The starting design is a 76-residue minibinder that lays two helices against a gene transfer agent family protein from Alphaproteobacteria. All interfaces here are generated by a model, and their effects on binding are predicted rather than measured.

Target sequence: MSTTHREFFGDAERDFRLTPKLIGELERLTDAGIGALCKRLFAGDFSHKDICETVRLGLIGGGEDPQSAANLVAVYASDAPLARVYPTAVSILEAAWFGVDEETEEAAE

Starting binder: SKEELEERIREIFAAYRRTQRREQKVQKKIFKLKEEGGLDSEEDKEEFARLEEEFKELNEILEAQFEELMRLIAQR

Computed backbone of the complex, before any changes:
Amino acid sequence: MSTTHREFFGDAERDFRLTPKLIGELERLTDAGIGALCKRLFAGDFSHKDICETVRLGLIGGGEDPQSAANLVAVYASDAPLARVYPTAVSILEAAWFGVDEETEEAAE
Amino acid sequence: SKEELEERIREIFAAYRRTQRREQKVQKKIFKLKEEGGLDSEEDKEEFARLEEEFKELNEILEAQFEELMRLIAQR
């Protein structure tokens, strides 16, 4: 069981992971506890900031340095259609909440 | 019913994520094509055009799925 979500994002396969420290940062930045944030994401009450900060912090937890993560978000998320980016944010939170249920994912952790 | 609504939401969300995955595969192909050949040959230019059209079609589907998902969620 892994808490890392992996997908092709922008120009490469990338890992996304919300560590405990990064969850705390996400809570501060979105002004919501992680439970409330997840609820509003699934209720359609999310903000643009909710989506972009989830992706950015996920990239950092997945191994991107903070400046690279911010640049990736600026290029591939902030100006992209929300329809393209929203499911990525959901997948990141689902990985943190439920784990990733792949046999190879367990080995890669 | 409420149970039927939740099932429809799960179904549309699953389809939406499949569409996202198909789009990501197309994006990966586009990136690789541009990186490897720089679109120098006529064959590469034709393949690029086909991939760009597929990407556009997938984006249209993705947007429709997103809108339907949001519409169903609003009915909760």

The binder's first helix runs from target Val90 and Glu94, past Pro87 and Arg84, to the strand bearing Glu7 and Phe8. Its second helix covers target Ala43, Phe46, Ala83 and Tyr86. Each round mutates the reference, the best design so far, and is compared with it.

## Round 1: positions 16 and 28

The binder mutations are tyrosine 16 to histidine and lysine 28 to methionine. Tyr16 packs against target Ala83, Tyr86 and Pro87, while Lys28 lies on target Phe8 and pairs with Glu13. The variant is a poorer predicted binder. The smaller histidine loses Tyr86 and the uncharged methionine loses the salt bridge; either could be responsible.

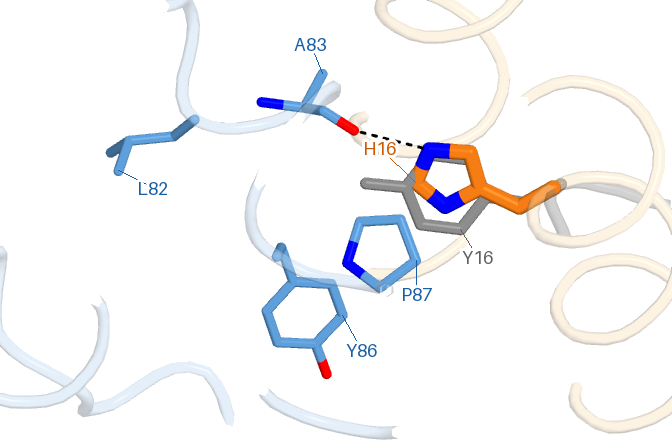
Tyrosine 16 to histidine near target Ala83, Tyr86 and Pro87, with the old side chain gray, the new one orange and the target blue. Dashes in these pictures mark polar contacts in a single prediction; the discussion ignores those that don't recur across predictions.

## Round 2: positions 21 and 66

This round changes arginine 21 to lysine and phenylalanine 66 to leucine. Arg21 has no lasting target contact, whereas Phe66 sits against target Phe46, Ala83 and Tyr86. The pair comes out behind in the prediction, with no reliable placement on the target. Leucine may be too small for this aromatic patch.

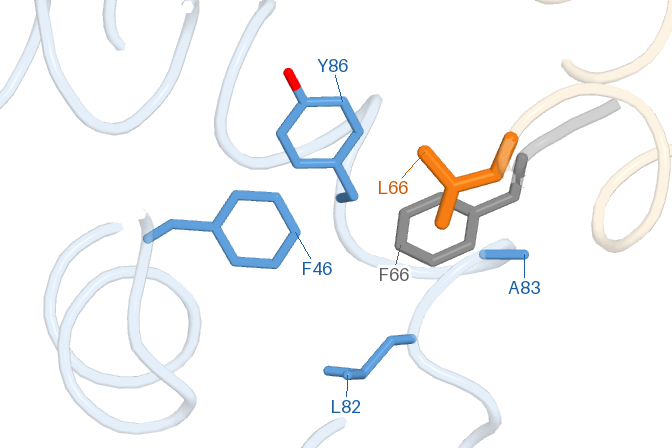
Phenylalanine 66 to leucine beside target Phe46, Ala83 and Tyr86.

## Round 3: positions 23 and 24

Next come glutamate 23 to methionine and glutamine 24 to serine. Glu23 forms a salt bridge with target Arg84, and Gln24 hydrogen-bonds to target Glu7 and the Phe8 backbone. The result is a poorer predicted binder. Methionine still leans on Arg84 without the charge pair, and serine seems too short to hold the strand.

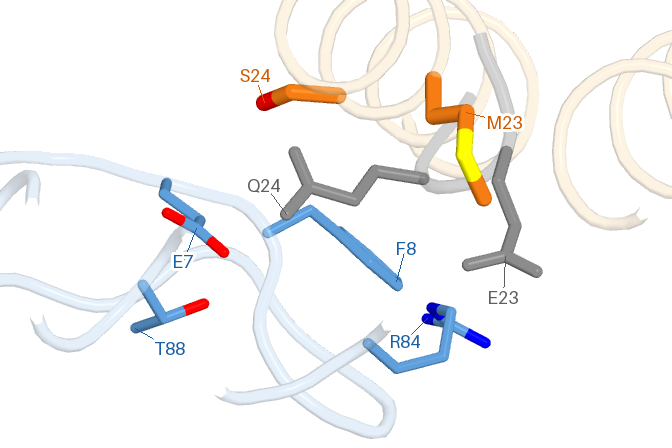
Glutamine 24 to serine and glutamate 23 to methionine, with target Glu7, Phe8 and Arg84.

## Round 4: positions 20 and 28

Glutamine 20 to leucine is combined with lysine 28 to glycine. Gln20 rests on target Pro87 and hydrogen-bonds to Thr88; Lys28 contacts target Phe8 and Glu13. This variant comes out far behind in the prediction, and its pose is uncertain. Leucine cannot make the side-chain hydrogen bond, while glycine removes the salt bridge and may weaken the helix.

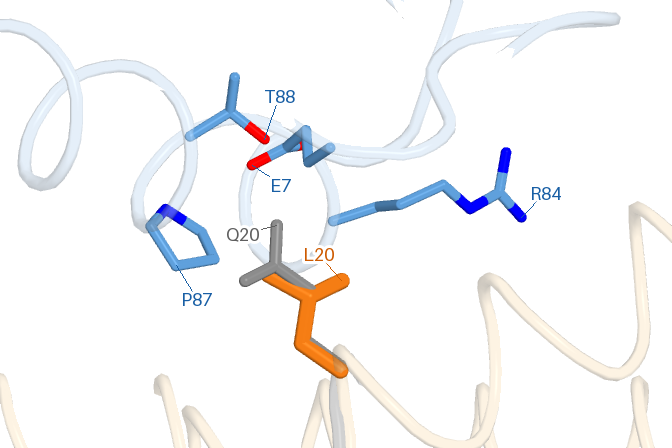
Glutamine 20 to leucine near target Pro87 and Thr88, with the variant laid onto the earlier pose.

## Round 5: positions 16 and 24

The mutations are tyrosine 16 to isoleucine and glutamine 24 to asparagine. Tyr16 hydrogen-bonds to the backbone of target Ala83, and Gln24 to target Glu7 and Phe8. Together they give a poorer predicted binder that the model cannot place with confidence. Isoleucine lacks both ring and hydroxyl, a plausible cause, though asparagine's share is unknown.

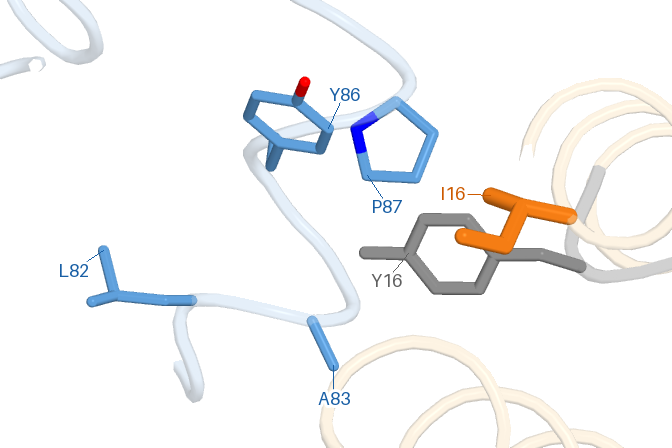
Tyrosine 16 to isoleucine beside target Ala83, Tyr86 and Pro87.

## Round 6: positions 31 and 59

Here the binder takes phenylalanine 31 to histidine and asparagine 59 to aspartate. Phe31 lies against target Asp11, and Asn59 only grazes target Arg84. The variant is a better predicted binder and becomes the reference. His31 adds a hydrogen bond to the Asp11 backbone, and Asp59 forms a salt bridge with Arg84. Either polar match could outweigh the packing lost at binder Glu23 and Leu62.

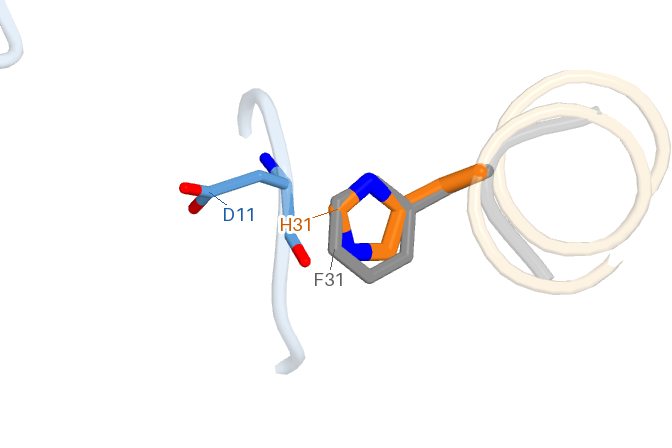
Phenylalanine 31 to histidine next to target Asp11.

## Round 7: positions 20 and 73

Glutamine 20 to tyrosine accompanies isoleucine 73 to leucine. Gln20 touches target Pro87 and Thr88, and Ile73 touches target Ala43. The pair comes out ahead in the prediction, and both mutations are carried forward. Tyr20 keeps glutamine's contacts, packs against target Glu7 and Arg84, and hydrogen-bonds to Glu7, while Leu73 stays on Ala43. The longer reach of tyrosine is the more visible explanation, but it is not tested alone.

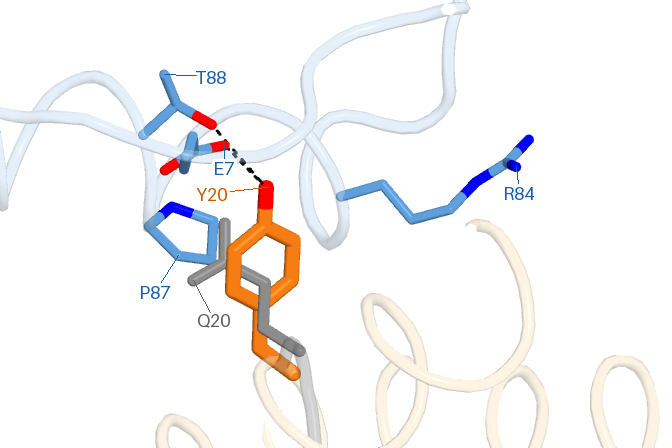
Glutamine 20 to tyrosine among target Glu7, Arg84, Pro87 and Thr88.

## Round 8: positions 55 and 62

This round pairs phenylalanine 55 to leucine with leucine 62 to phenylalanine. Both original residues pack against target Arg84, and Leu62 also meets Ala83. The variant is a much poorer predicted binder, without a dependable pose. A ring at 62 may crowd the target helix, while leucine at 55 may fall short of it.

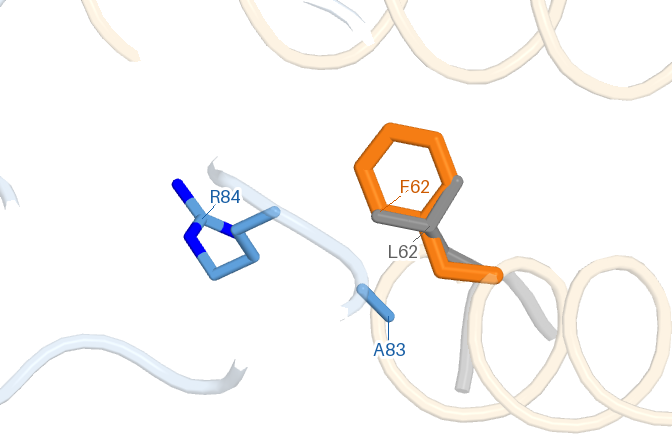
Leucine 62 to phenylalanine beside target Ala83 and Arg84.

## Round 9: positions 23 and 66

The changes are glutamate 23 to lysine and phenylalanine 66 to methionine. Glu23 leans on target Arg84, and Phe66 contacts target Phe46, Leu82, Ala83 and Tyr86. In the prediction, the variant comes out far behind and has no clear placement. Lysine could repel Arg84, and flexible methionine may fill the patch less well than a ring.

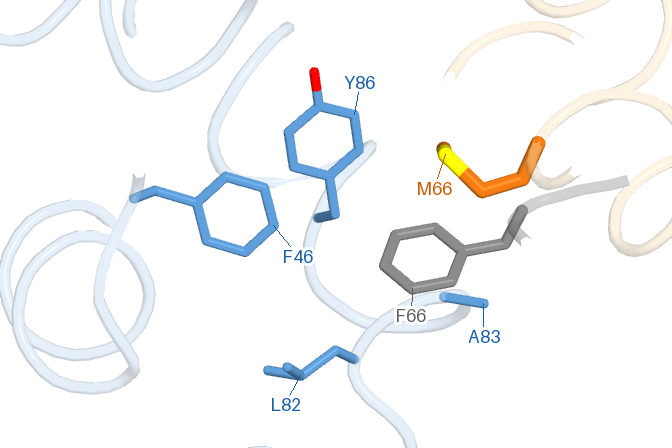
Phenylalanine 66 to methionine among target Phe46, Leu82, Ala83 and Tyr86.

## Round 10: positions 16 and 24

Tyrosine 16 to leucine is tried with glutamine 24 to lysine. Tyr16 engages target Ala83, Tyr86 and Pro87, while Gln24 now only brushes target Glu7 and Phe8. The outcome is a much poorer predicted binder. Lys24 gains a salt bridge to Glu7 and a hydrogen bond to the Phe8 backbone, but Leu16 retains only Pro87. As in rounds 1 and 5, losing the tyrosine is a likely cost.

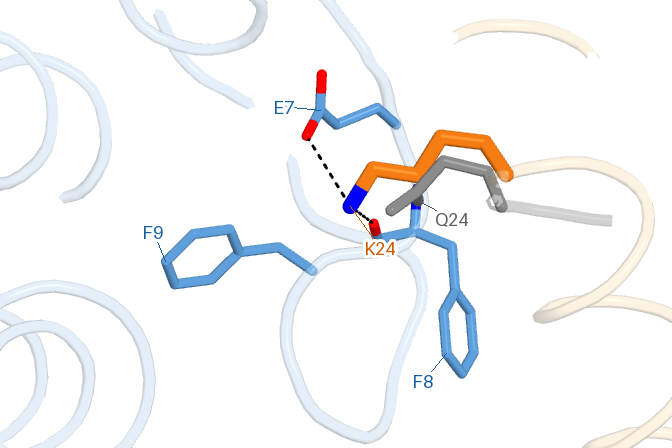
Glutamine 24 to lysine near target Glu7 and Phe8.

## Round 11: positions 28 and 31

The mutations are lysine 28 to arginine and histidine 31 to phenylalanine. Both original residues touch target Phe8; Lys28 also pairs with target Glu13, and His31 hydrogen-bonds to Asp11. The variant comes out about level in the prediction, so the reference stays. Arginine keeps the salt bridge, and phenylalanine keeps its packing without the hydrogen bond. That bond may matter little, or arginine may compensate.

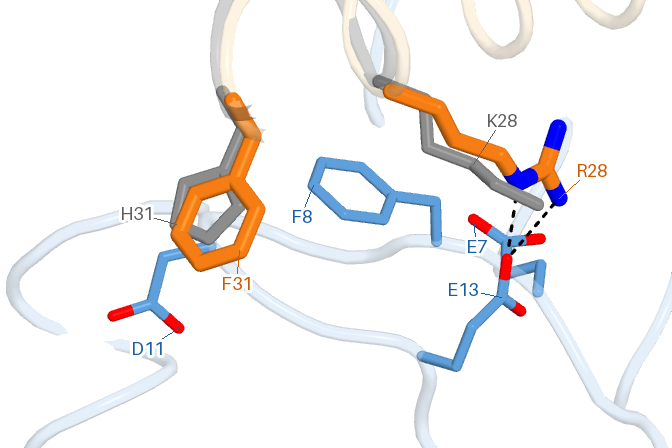
Lysine 28 to arginine and histidine 31 to phenylalanine, with target Phe8, Asp11 and Glu13.

## Round 12: positions 55 and 73

Phenylalanine 55 to leucine returns, now with leucine 73 to isoleucine. Phe55 rests on target Arg84, and Leu73 on target Ala43. This is a poorer predicted binder. Ile73 still meets Ala43, but Leu55 loses touch with the target, suggesting that the ring helps cover Arg84.

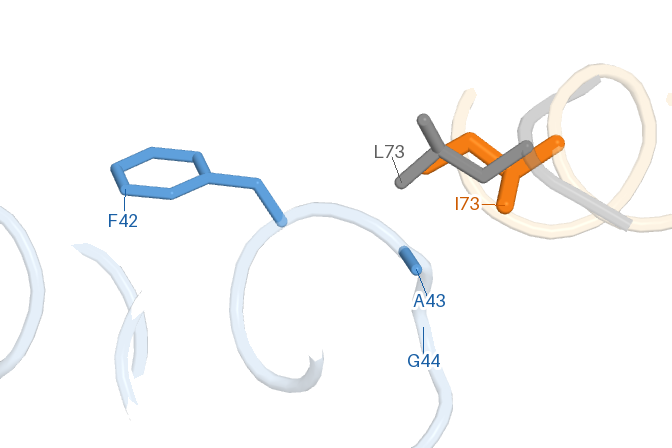
Leucine 73 to isoleucine beside target Phe42, Ala43 and Gly44.

## Round 13: positions 17 and 73

Arginine 17 to valine joins leucine 73 to threonine. Arg17 hydrogen-bonds to target Ser91 and pairs with Glu94, while Leu73 covers target Ala43. The combination comes out far behind in the prediction. Valine loses both polar links, and threonine shifts to target Gly44. Losing the salt bridge and the nonpolar cover on Ala43 may each contribute.

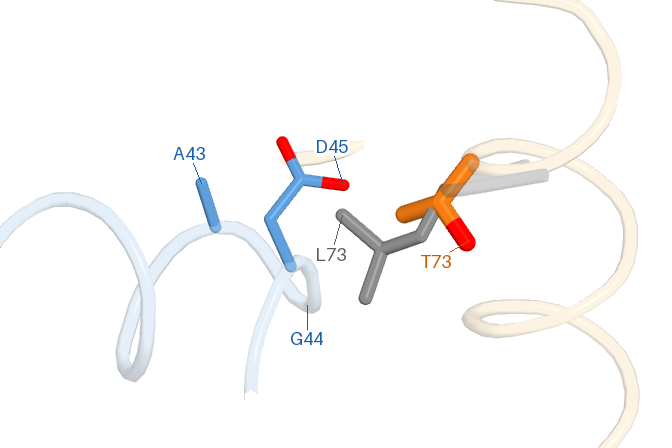
Leucine 73 to threonine near target Ala43 and Gly44, with the old binder laid onto the new pose.

## Round 14: positions 20 and 28

This round makes tyrosine 20 to glutamine and lysine 28 to arginine. Tyr20 spans target Glu7, Arg84, Pro87 and Thr88; Lys28 contacts target Phe8 and Glu13. The variant is a poorer predicted binder. Arginine preserves lysine's contacts and was tolerated in round 11, so glutamine's loss of Glu7 and Arg84 is the likelier cause.

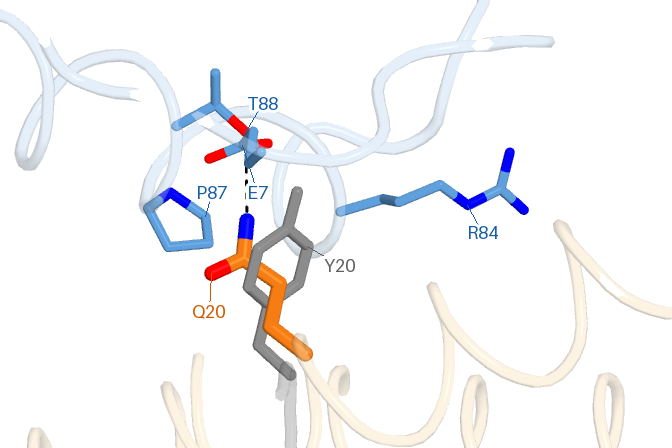
Tyrosine 20 to glutamine among target Glu7, Arg84, Pro87 and Thr88.

## Round 15: positions 25 and 63

Next are lysine 25 to arginine and glutamate 63 to histidine. Lys25 touches Glu109 at the target's C-terminus, and Glu63 skims target Ala83. The variant is about as good a predicted binder as the reference, which is retained. Arg25 only grazes the tail, while His63 settles against target Pro81 and Ala83. These changes may be minor or may cancel.

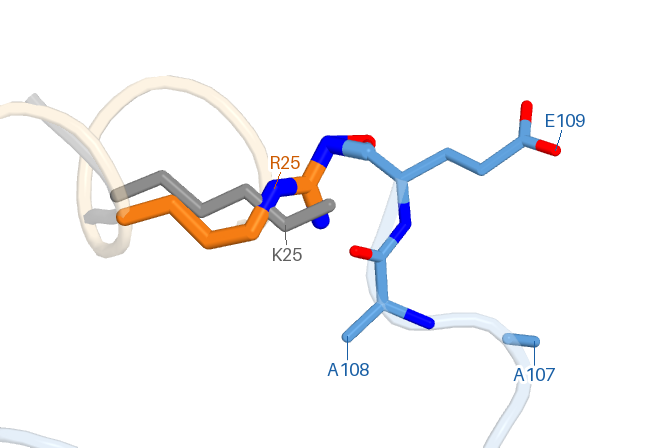
Lysine 25 to arginine near target Ala107, Ala108 and Glu109.

## Round 16: positions 20 and 23

Tyrosine 20 to histidine comes with glutamate 23 to methionine. Both original residues pack against target Arg84, and Tyr20 also reaches Glu7, Pro87 and Thr88. The prediction puts the variant roughly level, and neither mutation is kept. His20 holds Pro87 and hydrogen-bonds to the Arg84 backbone, while Met23 hardly meets Arg84. Another polar ring may serve at 20, unless methionine masks a loss.

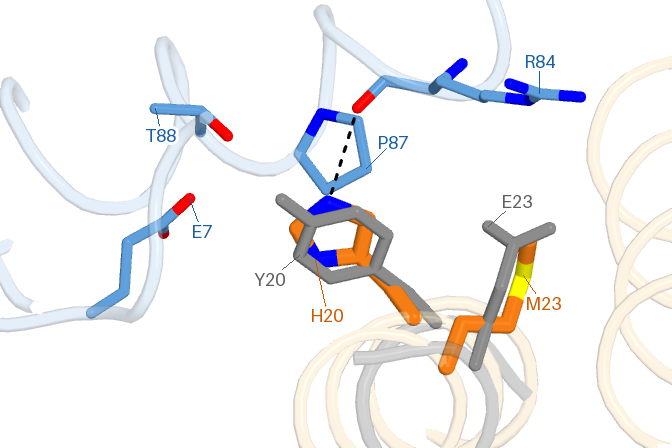
Tyrosine 20 to histidine and glutamate 23 to methionine, with target Glu7, Arg84, Pro87 and Thr88.

## Round 17: positions 62 and 76

Leucine 62 to phenylalanine is now paired with arginine 76 to glutamate. Leu62 sits against target Ala83 and Arg84, and Arg76 just brushes target Phe42. The variant comes out far behind in the prediction, with no trustworthy pose. The shared mutation with round 8 points to crowding at 62, although neither round isolates it.

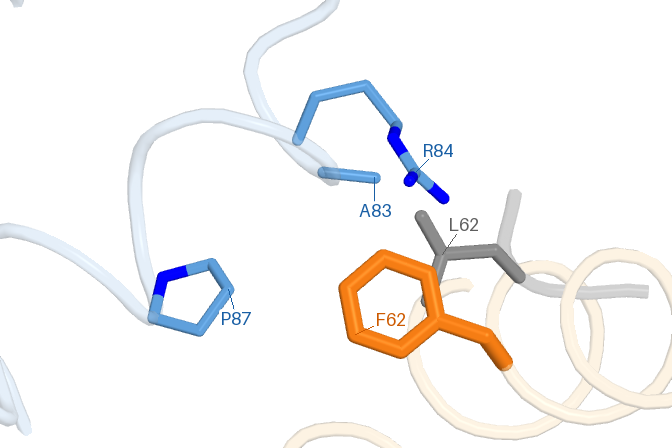
Leucine 62 to phenylalanine near target Ala83, Arg84 and Pro87.

## Round 18: positions 23 and 24

The mutations are glutamate 23 to leucine and glutamine 24 to asparagine. Glu23 packs against target Arg84, and Gln24 makes only glancing contact with target Glu7 and Phe8. The result is a better predicted binder and the new reference. Asn24 packs against Phe8 and hydrogen-bonds to its backbone, while Leu23 scarcely touches Arg84. The shorter amide may suit the strand in this setting, which would point to Ile16 as the problem in round 5. Leucine's contacts do not reveal its contribution.

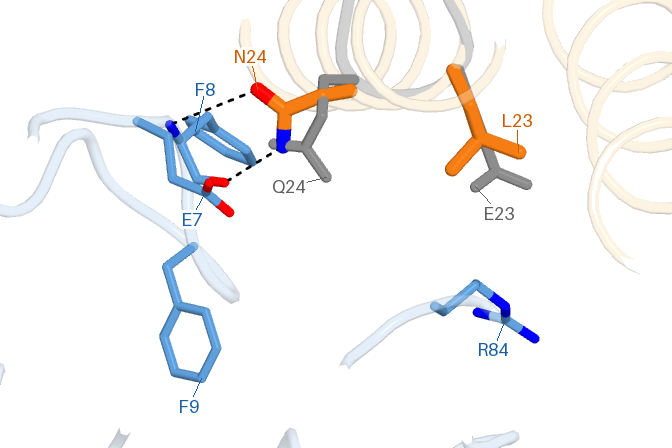
Glutamine 24 to asparagine and glutamate 23 to leucine, with target Glu7, Phe8 and Arg84.

## Round 19: positions 7 and 37

The binder's own glutamate 7 to arginine is combined with glycine 37 to isoleucine. Neither original residue has a persistent target contact. The variant comes out about even in the prediction, and the reference stands. Both new side chains also stay off the interface, which probably explains the small effect.

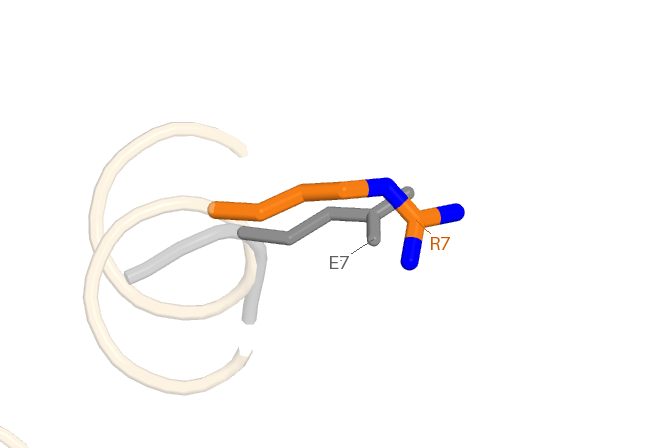
Binder glutamate 7 to arginine, with no target residue close enough to draw.

## The final design and the target's preferences

The best design is that of round 18, carrying Tyr20, Leu23, Asn24, His31, Asp59 and Leu73. It is a far better predicted binder than the start, and its interface is modelled with confidence.

Final binder: SKEELEERIREIFAAYRRTYRRLNKVQKKIHKLKEEGGLDSEEDKEEFARLEEEFKELDEILEAQFEELMRLLAQR

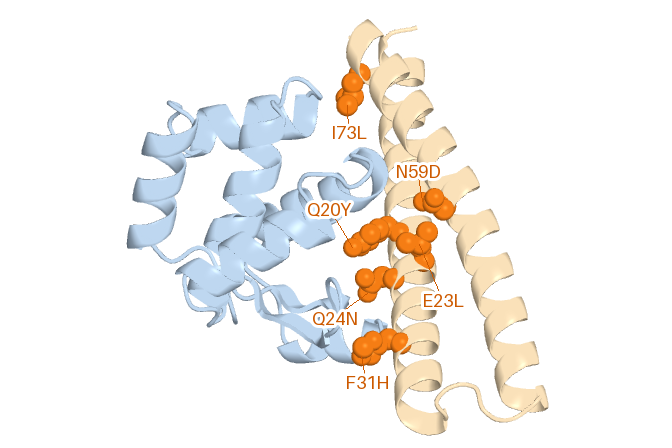
The final complex, with the target pale blue, the binder pale orange and side chains that differ from the start as orange spheres.

Because the mutations come in pairs, preferences at single positions are inferences. The predictions favor aromatic cover for the target surface around Phe46, Ala83, Tyr86 and Pro87: tyrosine at binder position 16, phenylalanine at 66, and a ring capable of hydrogen bonding at 20. Binder Phe13, Met70 and Leu73 extend this nonpolar face, though the first two are never varied.

Around it, the predictions favor complementary charges: binder Arg17 for target Glu94, lysine or arginine at 28 for target Glu13, and Asp59 for target Arg84, with binder Phe55 and Leu62 nearby. At target Phe8 and Asp11, they favor asparagine at binder position 24, alongside Leu23, and accept histidine or phenylalanine at 31. Changes to avoid, on this evidence, are smaller side chains at 16, 55 or 66, a bulky ring at 62, loss of the positive charge at 17 or 28, and lysine at 23 facing target Arg84.